The target was the KTSC domain-containing protein from Eubacterium.

Target sequence: MVDICVVKRMLSEKYKIYNDKTKLCITQNIEVEFLENEITIMCWDFEYVYYSFDYRSEKEMFESINSFIETLIDRPVKIKEYYYKNKLYKRTLNQQDDKGVWKKIGSSKRFSIIFKRKNIKMVEKIFKNKKEERYECYIEGKR

Starting minibinder sequence: MSILERLAARLRSFEKRLRRLLDRIENGEDDERAQERKMRRAVQLQRLLRRYGGYRNPEIRAILADIQPLVIRIFGRRYSIREILRYLGFYL

Folding the sequences together gives this model.
């Protein structure tokens, strides 16, 4: 069984953050939380959970987690927020790959069924070099 | 650990997180984003339960019974009944 305290120490040494808390704040938008059998990456209000029992070693678990964190730091990240009648109903987390193509890596929704959408406002927030850039556009209610 | 034992462990961990979230809500800490994150994890765990038939396992059914009131008390505050039935039917 992978020891979460060992993985925490490895991450602390990598990012030079030393504290007794159950969280490491890598950036203001990337936090890592440690519990007995799981490590959770919280980024832009999205959650990614890694379980100790899914790995053969602390190194394997660390490398999986750190690889993801490094992409969140090193690659442009785009948050799309979708509003219907001024209510936020959908968020997506998107990451730009090595070829410049945006890939969706996370999503959350409030509505159960949305077949046609009218008066949809979409706001983009792009994070490059840890700086936020905002861009707004409107999406007509189409399939 | 077997697949079902791992799934039970994930559900117990999730129960603990739901209890912490409910405590925060009842103390006036109304964090809509935290509730959305837990909704997403609940849906993910439900998909695993379906994939592996875990909902038929007696231990897992007992854990789901412990989680059910938490789901209702947390998500009934912010989500419509239609959303809860659609996304979280296994917990109900």

All the structures and effects described here were computed by prediction, and none was measured.

The first trial changed the binder's Arg40 to Asn and Arg86 to Ala, and predicted affinity rose. Arg40, in the second helix, had only grazed the target's Glu47, Tyr48 and Ser107, whereas the shorter, neutral Asn settled against Ser108 on a target strand. Position 86, in the fourth helix, made no lasting contact in either form. The new contact may have helped, but the substitutions were not tested separately. Both were carried into the running best.

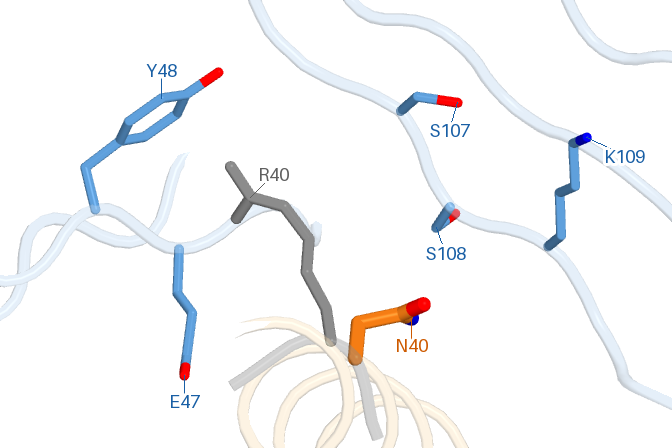
Arg40 to Asn beside the target's Glu47, Tyr48 and Ser107 to Lys109, with the old side chain gray, the new one orange and target residues blue. These views use one predicted model apiece and draw its polar contacts as dashes; the text goes by what most predictions agree on, which may be fewer bonds.

Trial 2 changed the binder's Asn40 to Asp and Tyr79 to Phe. The variant ranked far lower and could not be placed reliably on the target. Asn40 had rested on the target's Ser108, and Tyr79, in a binder loop, on its Phe111. Both substitutions largely preserved shape, so the cost may have come from a negative charge near the target's acidic Asp45, or from the missing tyrosine hydroxyl.

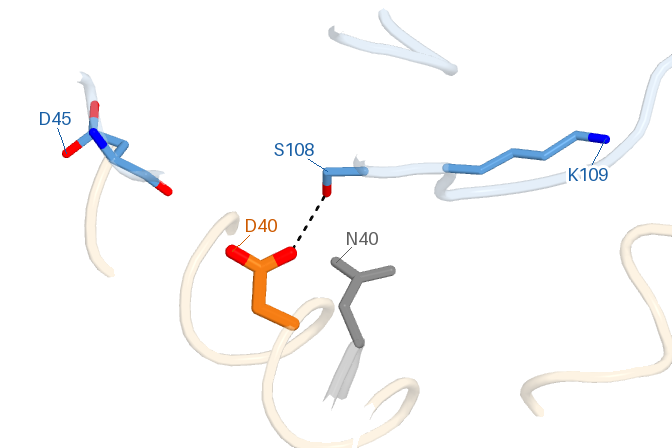
Asn40 to Asp, with the target's Asp45, Ser108 and Lys109.

Changing the binder's Lys16 to Met and Arg41 to Gln in trial 3 was predicted to weaken binding. Lys16, in the first helix, had formed a salt bridge with the target's Glu36, and Met found no steady partner. Gln41 kept the hydrogen bond to the target's Tyr51 but lost the arginine's salt bridge to Glu38 and its contact with Val49. The binder's Arg17 also came away from the target's Leu35. Removing positive charge opposite these glutamates was a plausible cause.

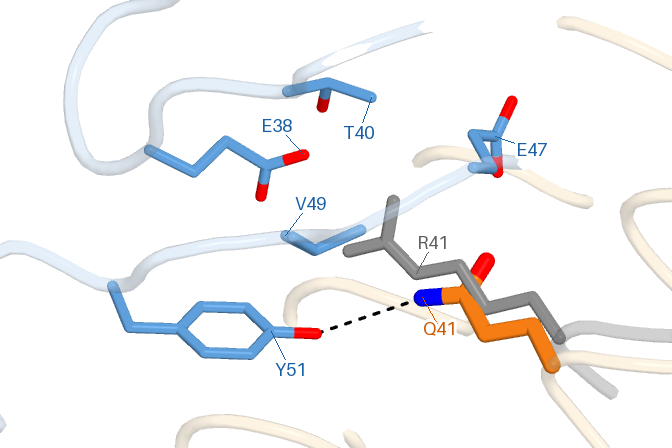
Arg41 to Gln, with the target's Glu38, Thr40, Glu47, Val49 and Tyr51.

In trial 4, the binder's Arg6 went to Asn and Arg37 to Ile, and predicted affinity fell sharply, leaving no dependable model of the complex. Arg6 had lain against the target's Phe53 while pairing with Asp54. Arg37 had stretched along the target's Asp45, Phe46 and Glu47, forming salt bridges with the acids. Arginine offers a long stem for packing and a charged tip, a combination neither replacement could supply.

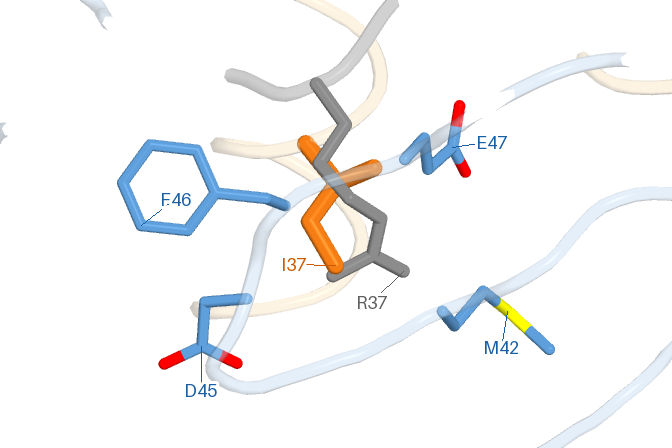
Arg37 to Ile, with the target's Met42, Asp45, Phe46 and Glu47.

Trial 5 took the binder's Arg10 to Glu and Arg33 to Ile. This design ranked much lower, and its binding mode was uncertain. Arg10 had covered the target's Tyr51 and Phe53 and paired with Asp54, which a glutamate would be expected to repel. Arg33 had paired with the target's Asp45, though it also lay near the like-charged Arg91. Any relief from removing that repulsion was apparently outweighed.

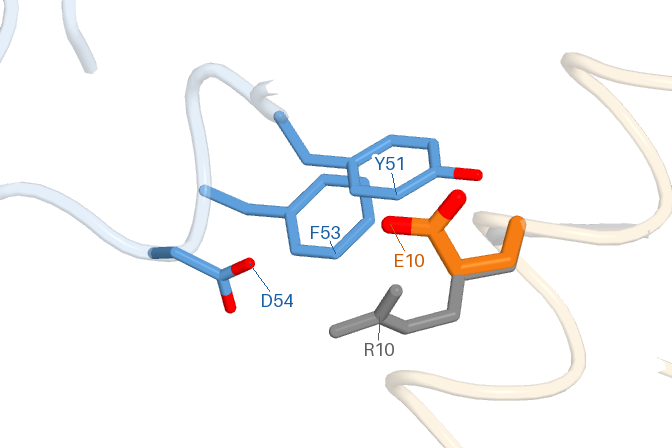
Arg10 to Glu, laid onto the earlier design's pose, with the target's Tyr51, Phe53 and Asp54.

With the binder's Arg10 changed to Tyr and Tyr87 to Leu in trial 6, predicted affinity dropped steeply. No trustworthy arrangement of the chains emerged. Tyrosine might have suited the target's aromatic Tyr51 and Phe53, but it could not replace the salt bridge to Asp54. In the fourth helix, Leu87 gave up a ring that had leaned on the target's Phe111. Either loss could have been responsible.

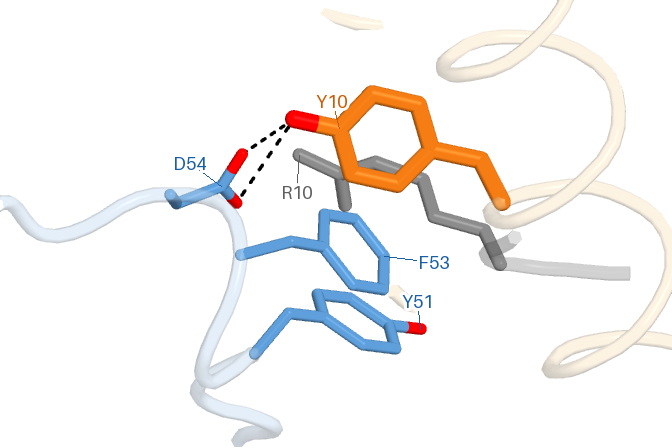
Arg10 to Tyr, with the target's Tyr51, Phe53 and Asp54.

Trial 7 changed the binder's Glu36 to Gln and Lys38 to Arg, which was predicted to weaken binding greatly. The variant's position on the target was left unresolved. Glu36 had only brushed the target's Ser108 and Arg110, and Arg38 retained the charge with which Lys38 had paired with the target's Glu47. Those contacts did not explain so large an effect from such conservative substitutions.

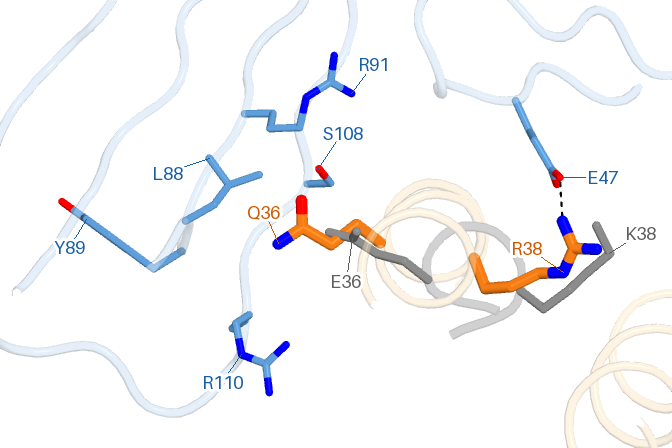
Glu36 to Gln and Lys38 to Arg, with the target's Glu47, Leu88, Tyr89, Arg91, Ser108 and Arg110.

In trial 8, the binder's Arg17 went to Leu and Asn40 to Arg, and the rank was essentially unchanged. Leu17 kept the contact with the target's Leu35 but gave up salt bridges to Glu33 and Glu38. Arg40 still lay against the target's Ser108 and added a hydrogen bond to the backbone of Asp45, while the binder's Tyr87 gained one to the backbone of the target's Arg110. Gains may have offset losses. The running best kept Arg17 and Asn40.

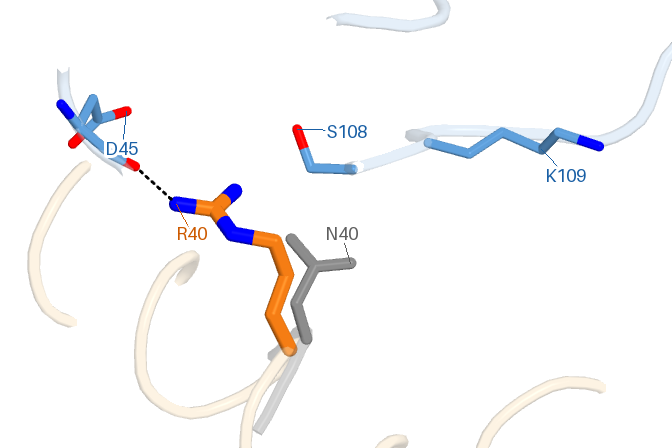
Asn40 to Arg, with the target's Asp45, Ser108 and Lys109.

Trial 9 changed the binder's Arg41 to Tyr and Glu83 to Phe, and predicted affinity fell. Tyr41 merely skimmed the target's Glu47, abandoning the arginine's contacts with Glu38, Val49 and Tyr51. Phe83, in the fourth helix, lost the glutamate's contact with the target's Phe111, despite being aromatic. The binder shifted: its Arg17 reached the target's Val49 and Tyr51, its Lys38 parted from the target's Glu47, and its Arg33 approached the target's like-charged Lys23. As in trial 3, losing the Arg41 salt bridge may have contributed.

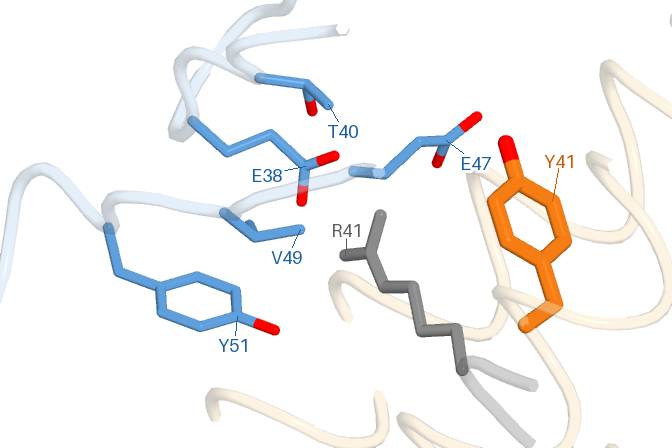
Arg41 to Tyr, with the target's Glu38, Thr40, Glu47, Val49 and Tyr51.

The binder's Arg37 was changed to Glu and Tyr79 to Trp in trial 10. The design ranked far below the running best, with no convincing docked structure. Glu37 would have brought negative charge to the target's Asp45 and Glu47, the former partners of the arginine. Trp79 would have had to fit a larger ring against the target's Phe111. Charge repulsion seemed the simpler explanation, although the two effects could not be separated.

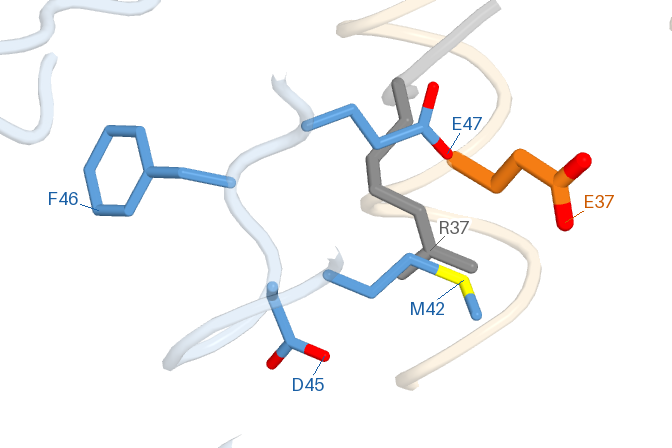
Arg37 to Glu, with the target's Met42, Asp45, Phe46 and Glu47.

Trial 11 changed the binder's Arg17 to Pro and Tyr87 to Met. Binding was predicted to weaken severely, and the complex could not be modelled with confidence. Proline removed the side chain that had spanned the target's Glu33, Leu35 and Glu38, and it may also have distorted the first helix, since it lacks a backbone amide hydrogen. Met87, like Leu earlier, offered no ring to the target's Phe111.

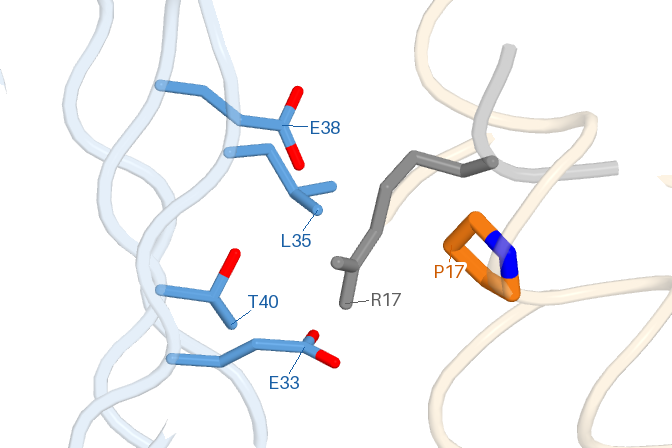
Arg17 to Pro, with the target's Glu33, Leu35, Glu38 and Thr40.

In trial 12, the binder's Ala9 went to Leu and Gly89 to Asp, and the design ranked higher. Both Ala9 and Leu9 touched Phe53 on a target helix, but the larger side chain probably buried more of the ring. Position 89, in a binder loop, had no stable target contact before or after, though an indirect effect could not be excluded. Both substitutions entered the running best.

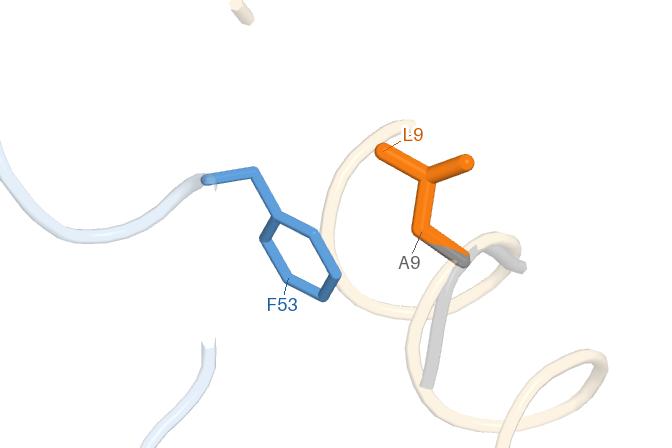
Ala9 to Leu, with the target's Phe53.

Changing the binder's Met39 to Ser and Tyr87 to Leu in trial 13 lowered predicted affinity greatly and left the binder's placement in doubt. Both original residues had pressed against the target's Phe111, and Tyr87 had also hydrogen-bonded to the backbone of Ser112. Small, polar Ser and ringless Leu probably left this target loop poorly covered. Every variant lacking Tyr87 had ranked far lower, though always with a second substitution present.

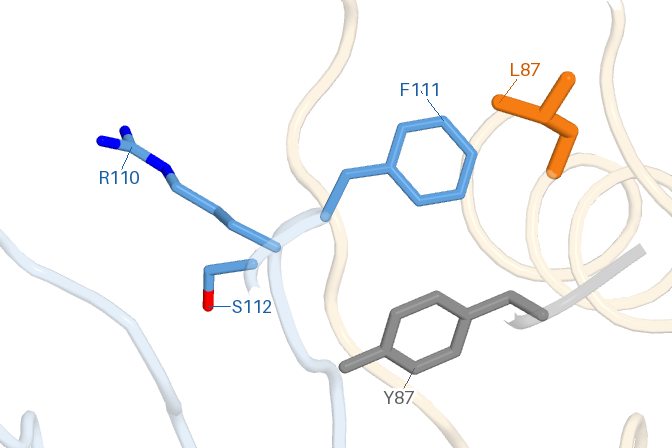
Tyr87 to Leu, laid onto the earlier design's pose, with the target's Arg110, Phe111 and Ser112.

Trial 14 changed the binder's Lys38 to Gln and Gln44 to Arg, and predicted affinity rose. Gln38 kept only a glancing contact with the target's Glu47, while Arg44, farther along the second helix, formed a salt bridge to it where Gln44 had made no regular contact. The binder's Arg37 also stopped pairing with that glutamate. The pair may have helped by offering positive charge from a better angle, and both were carried forward.

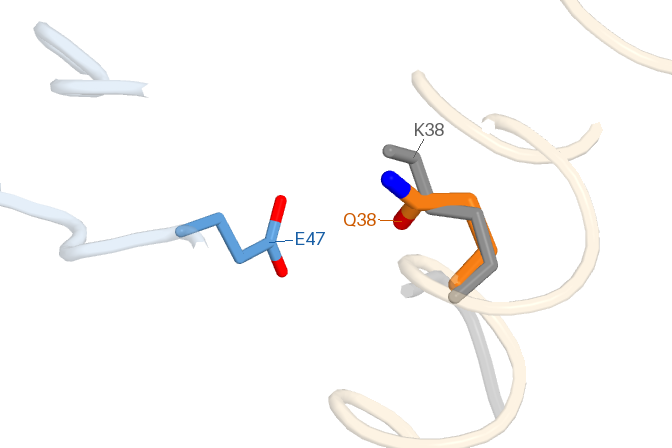
Lys38 to Gln, with the target's Glu47.

In trial 15, the binder's Arg17 went to Lys and Glu36 to Tyr, with little change in predicted affinity. Lys17 still reached the target's Glu33 and Leu35, but no longer Glu38 or Thr40. Tyr36 lay against the target's Arg110, replacing the glutamate's salt bridge to that residue and hydrogen bond to Ser108. The binder's Asn40 gained contact with the target's Phe111 as the binder's Leu88 lost it. The new packing may have compensated for the lost polar contacts, and the running best stood.

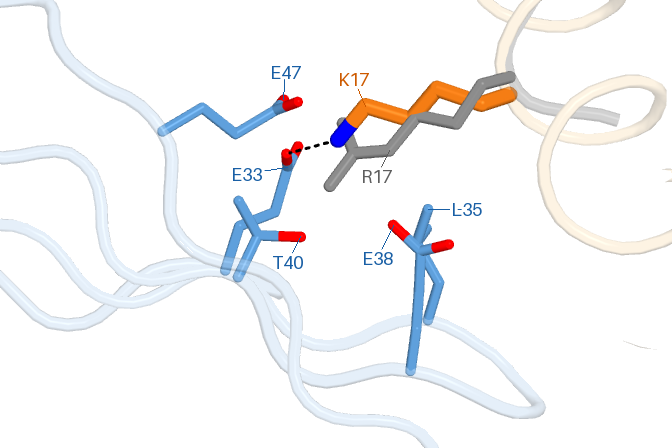
Arg17 to Lys, with the target's Glu33, Leu35, Glu38, Thr40 and Glu47.

Trial 16 changed the binder's Arg17 to Gln and Arg44 to Asn, and the variant ranked far lower. Gln17 touched and hydrogen-bonded to the target's Glu38, but lost the salt bridges and the contacts with Leu35 and Thr40. Asn44 no longer engaged the target's Glu47. Because Leu and Lys had been tolerated at position 17, charge there seemed an incomplete explanation; losing Leu35 or the Arg44 salt bridge may have mattered more.

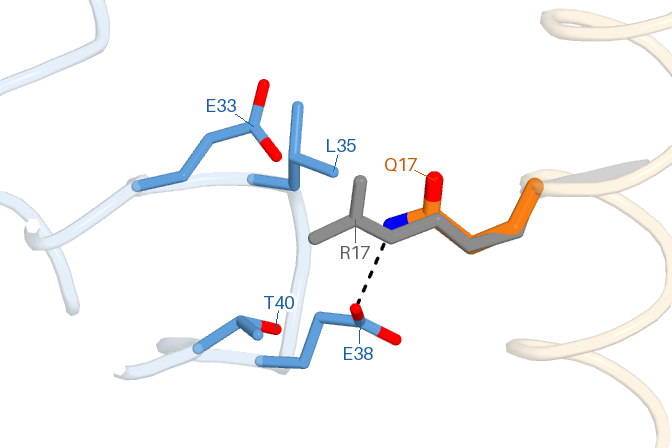
Arg17 to Gln, with the target's Glu33, Leu35, Glu38 and Thr40.

The best design overall came from trial 14 and carried Leu9, Gln38, Asn40, Arg44, Ala86 and Asp89. It ranked far above the starting design, and its interface was predicted with confidence.

Final sequence: MSILERLALRLRSFEKRLRRLLDRIENGEDDERAQERQMNRAVRLQRLLRRYGGYRNPEIRAILADIQPLVIRIFGRRYSIREILAYLDFYL

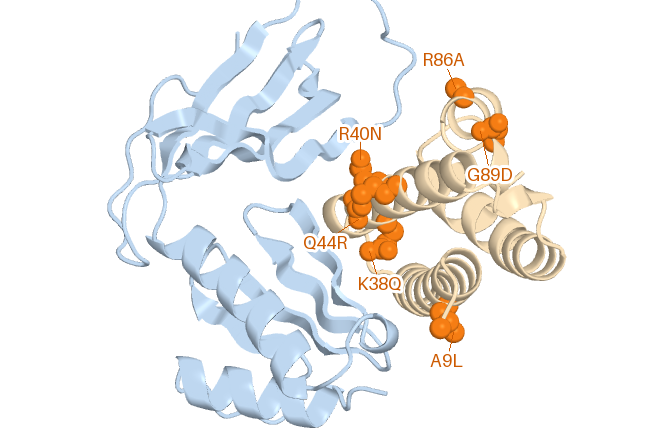
The final complex, with the target pale blue, the binder pale orange and side chains that differ from the start as orange spheres.

Although the substitutions always came in pairs, the predictions consistently favored long, positive side chains facing the target's acids. These were the binder's Arg6 and Arg10 at the target's Asp54, Lys16 at Glu36, Arg33 and Arg37 around Asp45, Arg41 at Glu38 and Glu47, and Arg44 at Glu47. Binder position 17 appeared to need a side chain able to pack against the target's Leu35, with Arg also engaging Glu33 and Glu38. The target's Arg110 was met by the binder's Glu32 and Glu36, and its Ser108 by Asn40, although Tyr36 and Arg40 were tolerated in their respective pairs.

The predictions also favored covering the target's exposed phenylalanines: Phe53 with the binder's Leu9 and the stem of Arg10, and Phe111 with its Met39, Val43, Tyr79, Tyr87 and Leu88. They argued against acids at binder positions 10, 37 and 40, proline in the first helix, replacing Tyr79 or Tyr87, and removing a positive charge opposite a target acid without a compensating contact.